The target is an ArsR family transcriptional regulator from an unclassified Streptomyces, possibly just one domain of the protein. The binding site is a largely hydrophobic surface formed by helices near the two ends of its chain and adjoining loops.

Target sequence: MRELTQPAAEEIKIAEIFHALADPVRLQIVAQLADKGRDSCSAVGENIDVHRTTMSHHYRVLRESGVTWTEVEGRTRFVSLRRDDLNARFPGLLDAVLASCTDLG

Starting binder, a 65-residue minibinder: SFLLRLIERAMEKNKELYKREKREIKRRTGDIEEFMKVRATYEKHMEELVELYEELEEEEAEENN

Predicted starting complex, target first:
Amino acid sequence: MRELTQPAAEEIKIAEIFHALADPVRLQIVAQLADKGRDSCSAVGENIDVHRTTMSHHYRVLRESGVTWTEVEGRTRFVSLRRDDLNARFPGLLDAVLASCTDLG
Amino acid sequence: SFLLRLIERAMEKNKELYKREKREIKRRTGDIEEFMKVRATYEKHMEELVELYEELEEEEAEENN
């Protein structure tokens, strides 16, 4: 299996997290994963009105920043939030992000 | 800006969780080593948030000149 580039928990940098979250589509992805948990990339994309090629870019930015973790099972890519890693390294950060999504809604 | 407000909220959550973690350690064990590790984690994150906040504030001030 070919491995995707994803940082180890200790390699995650706070500035890259904030860069990854400075986009409304990526915030929607994060909010959906927080609500529904791990899901396939295609299922997440069905609820977001953005072109499929643009979605691939958003998943990569989130993955490389350390906000999400992507797993390949057969032909399907699954994505989840790295809650435990983020909560351990950046206490309260994910909570603040999700609260900000609710306030805007 | 959105990012500055997000950082401010993250600072608030950091303080809230730190208070809660201190109370829980005292209630469970009172373990000084556990408290020192938790304090170090929360203080490091707060320092990172403050530094990032200051960098973004400077960038926004320069963009308005």
């Amino acid at each position: 299996m070919r491995e995707l580039t994803q940082p180890a928990a200790e390699e995650i940098k706070i500035a890259e997290i904030f860069h990854a979250l400075a986009d409304p589509v990526r915030l929607q992805i994060v909010a959906q994963l927080a609500d529904k948990g791990r899901d396939s990339c295609s299922a997440v994309g069905e609820n977001i009105d953005v072109h499929r090629t643009t979605m691939s870019h958003h998943y990569r930015v989130l993955r490389e920043s350390g906000v999400t973790w992507t797993e390949v099972e057969g032909r399907t890519r699954f994505v989840s939030l790295r809650r435990d890693d983020l909560n351990a390294r950046f206490p309260g950060l994910l909570d603040a992000v999700l609260a900000s999504c609710t306030d805007l809604g | 800006s959105f990012l500055l407000r997000l950082i401010e909220r993250a600072m608030e959550k950091n303080k809230e969780l730190y208070k809660r973690e201190k109370r829980e350690i005292k209630r469970r064990t009172g373990d000084i080593e556990e408290f020192m590790k938790v304090r170090a984690t929360y203080e490091k994150h707060m320092e990172e948030l403050v530094e990032l906040y200051e960098e973004l504030e400077e960038e926004e001030a320069e963009e308005n000149n």

Every structure and outcome here comes from computation, and no affinity has been measured. Each round makes replacements in the parent sequence, the best design up to that point.

Q: Binder Lys13 packs on target Gly92, Asp95 and Ala96, Glu48 on target Ile14, and Leu52 on target Ala15 and Phe18. Is Lys13→Gln + Glu48→Val + Leu52→Trp predicted to make a better or a worse binder?

A: A far worse one, with no reliable pose predicted. Tryptophan may be too bulky beside target Ala15 and Phe18, but the three effects cannot be separated.

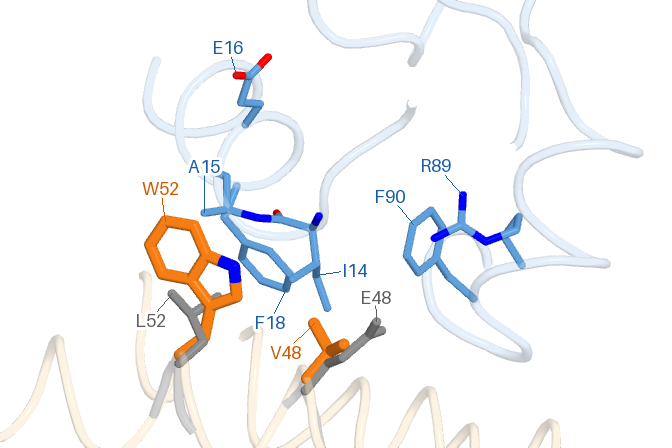
Leu52→Trp + Glu48→Val laid onto the parent's pose near target Ile14, Ala15 and Phe18, with old side chains gray, new ones orange and target residues blue. Throughout, dashed lines are the polar contacts of just the one model drawn; a bond that most other predictions lack is treated as absent in the text.

Q: Binder Asn14, in the first helix, only grazes target Pro91. How does Asn14→Gly affect the computed favourability of binding?

A: It goes up, and Gly14 is carried forward. The glycine lightly touches target Pro91 and Gly92, and binder Leu17 now packs on Pro91, while binder Tyr42 and Glu48 lose their packing on target Pro91 and Ile14, respectively. Removing the side chain may let the helix settle against the target loop.

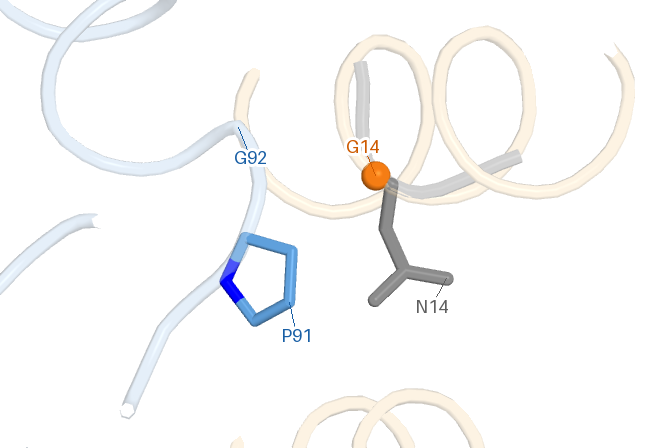
Asn14→Gly beside target Pro91 and Gly92.

Q: Binder Leu17 and Thr41 both rest on target Pro91. Is Leu17→Glu + Thr41→Ile harmful or helpful to the modelled complex?

A: Helpful, so both join the parent sequence. Both new residues still pack on Pro91, binder Arg9 gains target Ala96, and binder Lys44 no longer sits near the like charge of target Arg89. Isoleucine plausibly suits the nonpolar proline ring better than threonine, though neither replacement is tested alone.

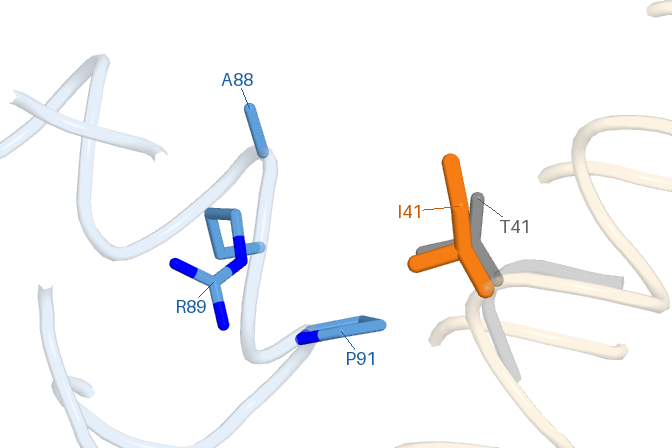
Thr41→Ile near target Ala88, Arg89 and Pro91.

Q: Binder Lys13 lies on target Gly92, Asp95 and Ala96, while Leu49 and Leu52 share target Phe18 and touch Ile14 and Ala15, respectively. What is the predicted verdict on Lys13→Arg + Leu49→Arg + Leu52→Ile?

A: Strongly unfavourable, and the variant cannot be placed with confidence. A likely contributor is Arg49, which would push a charge into a hydrophobic patch.

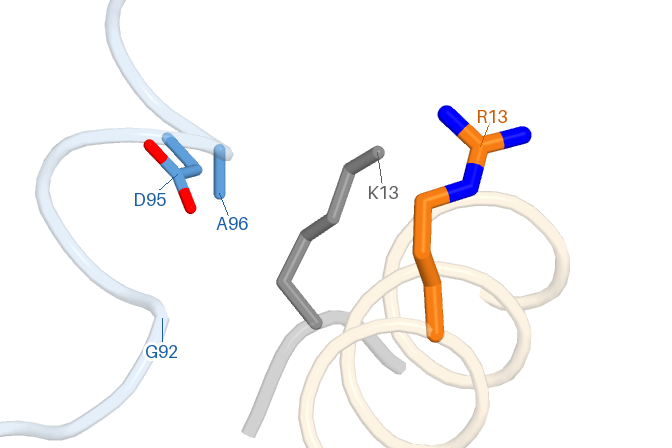
Lys13→Arg laid onto the parent's pose near target Gly92, Asp95 and Ala96.

Q: Binder Ile7 packs on target Phe18, Lys13 on target Gly92, Asp95 and Ala96, and Glu21 has no steady partner. Is the Ile7→Val + Lys13→Tyr + Glu21→Arg variant predicted to be the better binder?

A: Yes, and all three are kept. Val7 retains target Phe18, Tyr13 adds target Ala99 to the lysine's contacts, and Arg21 hydrogen-bonds to the backbone of target Asn87 and packs on Pro91. Binder Glu17 gains target Gly92, while Leu6 loses a contact with target Ala96. A flat ring over small residues and a long donor reaching the backbone could both contribute.

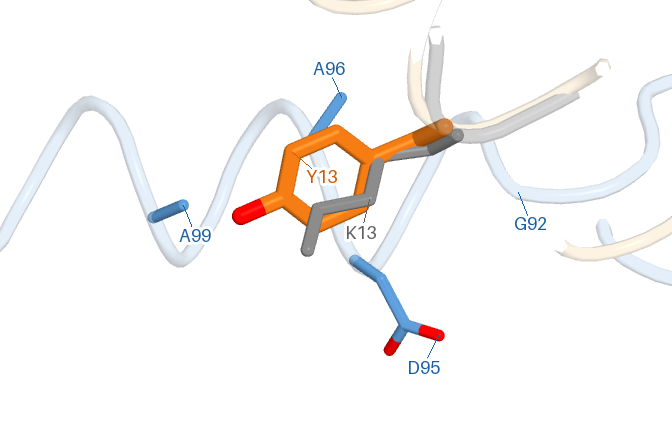
Lys13→Tyr against target Gly92, Asp95, Ala96 and Ala99.

Q: Binder Leu6 packs on target Phe18 and Val97. Binder Arg9 packs on target Ala96 and Ala99, hydrogen-bonds to Ser100 and the Ala99 backbone, and forms a salt bridge with Asp103. What happens to predicted binding with Leu6→Phe + Arg9→Gln?

A: It deteriorates, so the parent stays. Phe6 adds target Leu21 and Ser100, but binder Phe2 loses target Leu27 and Ser100. Gln9 hydrogen-bonds to target Ser100 and the Ala96 backbone but cannot form the salt bridge. The lost charge pair and crowding by the new ring may outweigh the gains.

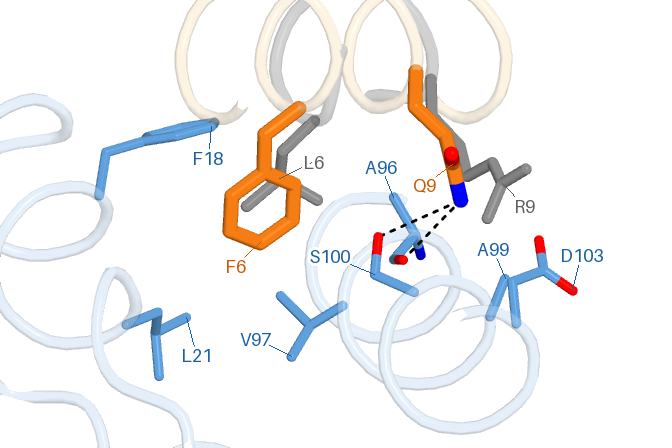
Leu6→Phe + Arg9→Gln near target Phe18, Leu21, Val97, Ser100 and Asp103.

Q: Binder Leu3 touches target Phe18 and Ala22, Val7 touches Phe18, and Glu48 just brushes target Ile14 and Phe90. Should we expect a better or a worse binder from Leu3→Met + Val7→Ala + Glu48→Arg?

A: A much worse binder is predicted, with no dependable pose. Alanine may leave target Phe18 poorly covered, and Arg48 could be repelled by nearby target Arg89.

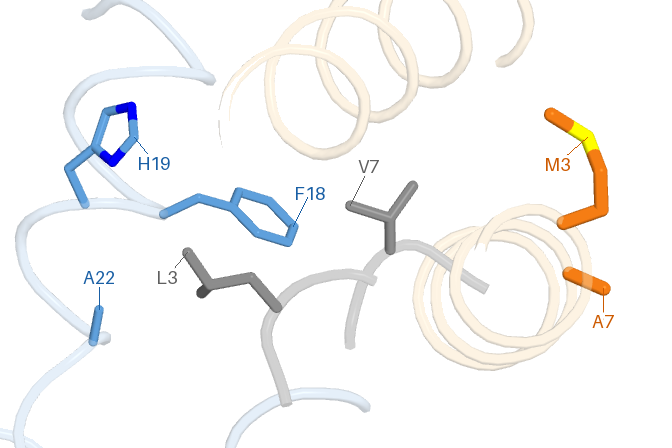
Leu3→Met + Val7→Ala laid onto the parent's pose near target Phe18, His19 and Ala22.

Q: Binder Leu3 and Leu49 both contact target Phe18, and Tyr13 covers target Gly92, Asp95, Ala96 and Ala99. How does the computed favourability of binding respond to Leu3→Ile + Tyr13→Leu + Leu49→Trp?

A: It drops steeply, and no convincing complex emerges. All three are hydrophobic, so shape is the likelier problem: tryptophan may overfill the space by target Phe18, and leucine lacks tyrosine's broad face.

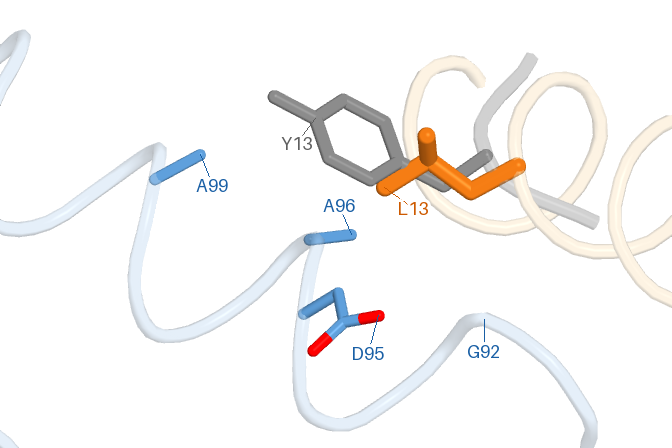
Tyr13→Leu near target Gly92, Asp95, Ala96 and Ala99.

Q: Binder Leu6 sits against target Phe18 and Val97, and Arg9 pairs with target Asp103. Is Leu6→Glu + Arg9→Glu expected to harm or help the complex?

A: It is predicted to be very harmful, leaving the binder's placement uncertain. Glu6 would probably bury a charge among nonpolar residues, while Glu9 would face another acid.

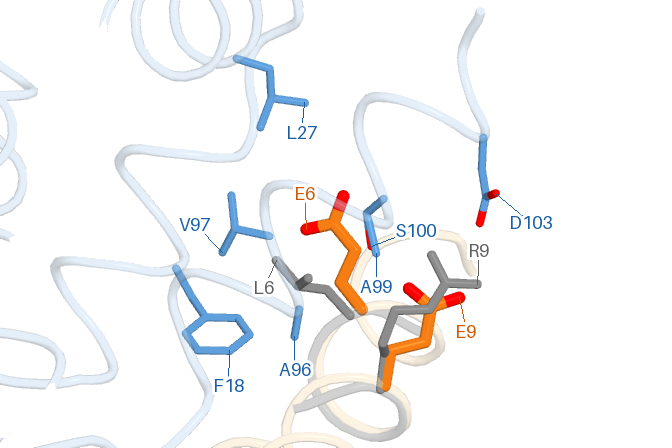
Leu6→Glu + Arg9→Glu laid onto the parent's pose near target Phe18, Val97 and Asp103.

Q: Binder Phe2 packs on target Leu27 and Ser100, Leu6 on target Phe18 and Val97, and Arg9 bonds to target Ala99, Ser100 and Asp103. What is the computed verdict on Phe2→Met + Leu6→Val + Arg9→Glu?

A: Unfavourable, with weaker binding predicted. Met2 packs on target Leu104 instead, Val6 keeps only Phe18, and Glu9 merely skims Ala96 and Ser100. Binder Leu3, Tyr13 and Glu17 also lose target Phe18, Ala99 and Gly92, respectively, suggesting that the first helix loosens.

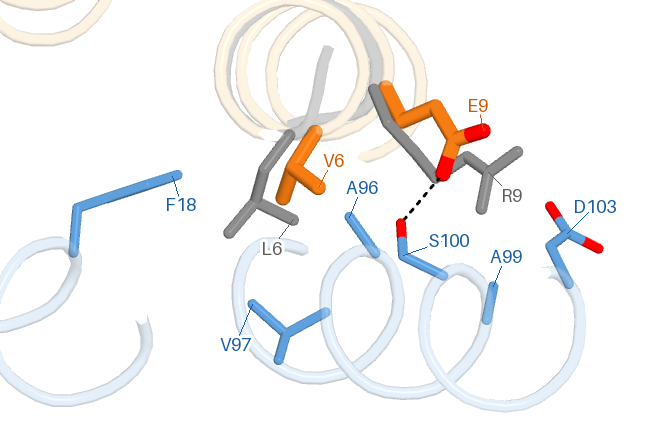
Leu6→Val + Arg9→Glu near target Phe18, Val97, Ser100 and Asp103.

Q: Binder Val7 packs on target Phe18, Leu49 on target Ile14 and Phe18, and Glu48 lightly touches Ile14 and Phe90. Is Val7→Ala + Glu48→Gly + Leu49→Gly predicted to give the better binder?

A: No, it is predicted to be far worse and has no trustworthy pose. The replacements probably strip packing from target Phe18, and adjacent glycines may destabilise the binder's second helix.

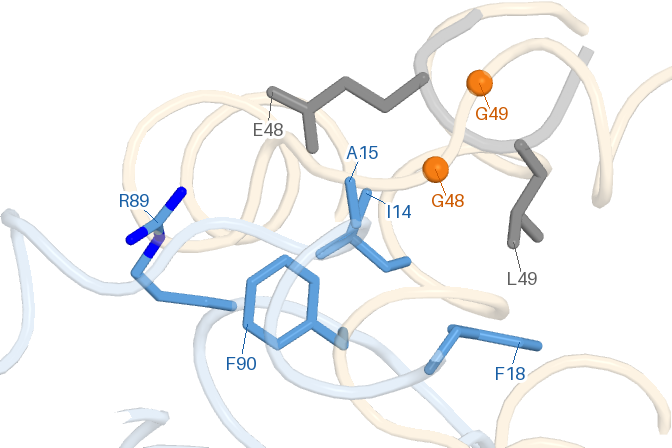
Glu48→Gly + Leu49→Gly laid onto the parent's pose near target Ile14, Phe18 and Phe90.

Q: Binder Ile41 packs on target Pro91. What happens to modelled binding with Ile41→Phe?

A: It deteriorates sharply, and the prediction settles on no confident arrangement. This single replacement suggests that a large, rigid ring does not fit against the target loop.

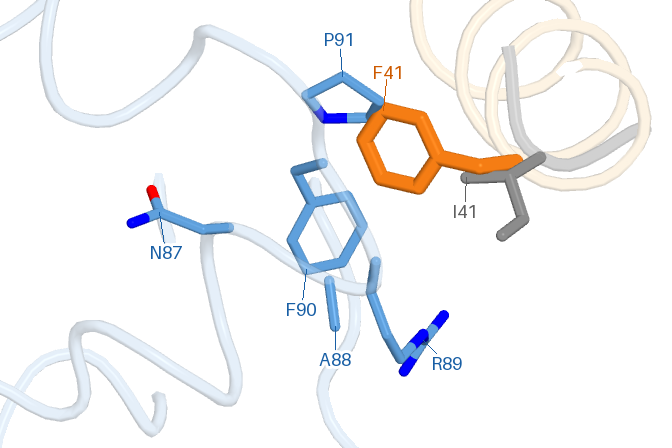
Ile41→Phe laid onto the parent's pose near target Arg89, Phe90 and Pro91.

Q: Binder Leu6 contacts target Phe18 and Val97. Does Leu6→Tyr make a better or a worse binder in the prediction?

A: A far worse one. Tyr6 keeps both contacts and adds target Leu21 and Ser100, but binder Phe2 loses target Leu27 and Ser100, and Leu3 loses Phe18. As with Phe6, the ring seems to displace its neighbours, and burying a hydroxyl may cost more still.

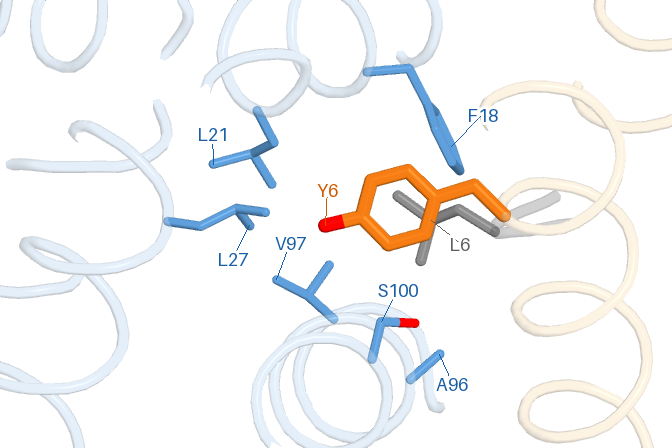
Leu6→Tyr among target Phe18, Leu21, Leu27, Val97 and Ser100.

Q: Binder Ile41 rests against target Pro91. What does Ile41→Met do to the predicted favourability of binding?

A: It goes down. Met41 keeps target Pro91 and adds Arg89, so the contacts do not explain the loss. Together with Phe41, it suggests that a compact, branched side chain fits best.

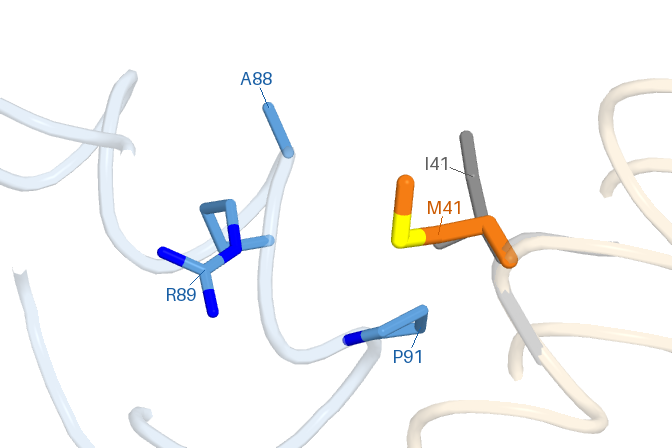
Ile41→Met near target Ala88, Arg89 and Pro91.

Q: Binder Leu6 packs on target Phe18 and Val97, Glu17 on target Pro91 and Gly92, and Glu48 grazes target Ile14 and Phe90. Is Leu6→Ile + Glu17→Asp + Glu48→Leu harmful or helpful in the model?

A: Harmful. Ile6 adds target Ser100 and binder Ala10 gains target Leu93, but Asp17 loses Gly92 and Leu48 only brushes Ile14. Binder Leu3 leaves target Phe18, and Arg21 loses both target Asn87 and Pro91. These modest changes in shape may together shift the first helix.

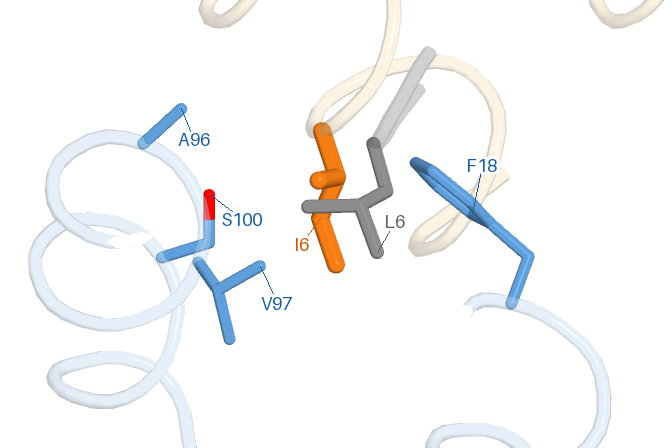
Leu6→Ile near target Phe18, Ala96, Val97 and Ser100.

Q: Binder Val7 touches target Phe18, and Arg9 makes hydrogen bonds to target Ala99 and Ser100 and a salt bridge with Asp103. What is the predicted verdict on Val7→Thr + Arg9→Phe?

A: Strongly unfavourable, without a credible pose. Phenylalanine cannot make arginine's polar bonds, and threonine brings a hydroxyl to a nonpolar contact, so either could contribute.

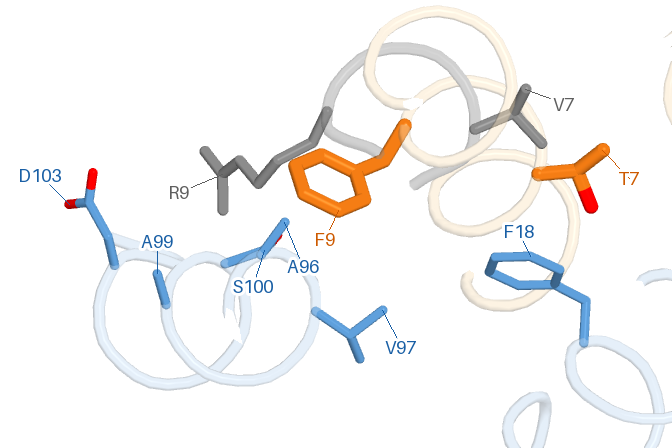
Val7→Thr + Arg9→Phe laid onto the parent's pose near target Phe18, Ser100 and Asp103.

The best design overall is the parent sequence from round five, carrying Ile7→Val + Lys13→Tyr + Asn14→Gly + Leu17→Glu + Glu21→Arg + Thr41→Ile. It is predicted to bind far better than the start, with a confidently modelled interface.

Final binder: SFLLRLVERAMEYGKEEYKRRKREIKRRTGDIEEFMKVRAIYEKHMEELVELYEELEEEEAEENN

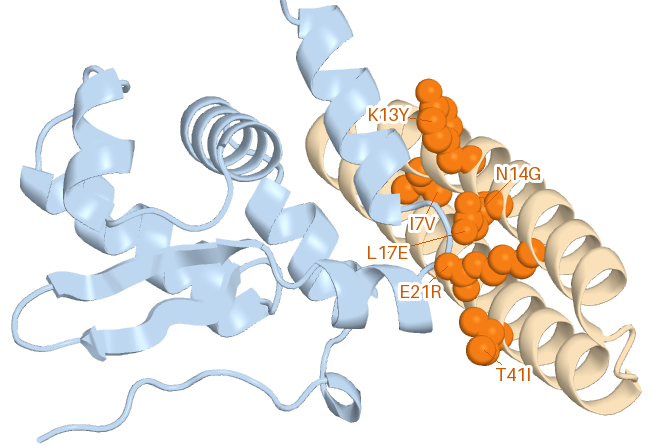
The whole final complex, with the target pale blue, the binder pale orange and side chains that differ from the start as orange spheres.

The predictions favour medium-sized aliphatic side chains around target Phe18, supplied by binder Leu3, Leu6, Val7, Leu49 and Leu52, with Phe2 on target Leu27. Along the target helix from Asp95 to Asp103, they favour a flat ring at binder position 13 and arginine at 9 for hydrogen bonds and a salt bridge. At the target's Pro91 loop, they favour glycine at binder position 14 and isoleucine at 41, accompanied by Glu17, His45 and an Arg21 that reaches the backbone of target Asn87.

The clearest things to avoid, each shown by a single replacement, are tyrosine at binder position 6 and phenylalanine or methionine at 41. Combined replacements also argue, less directly, against losing Arg9 or putting charged, very small or very bulky residues around target Phe18. On this surface, a side chain that touches more of the target can still lower predicted binding.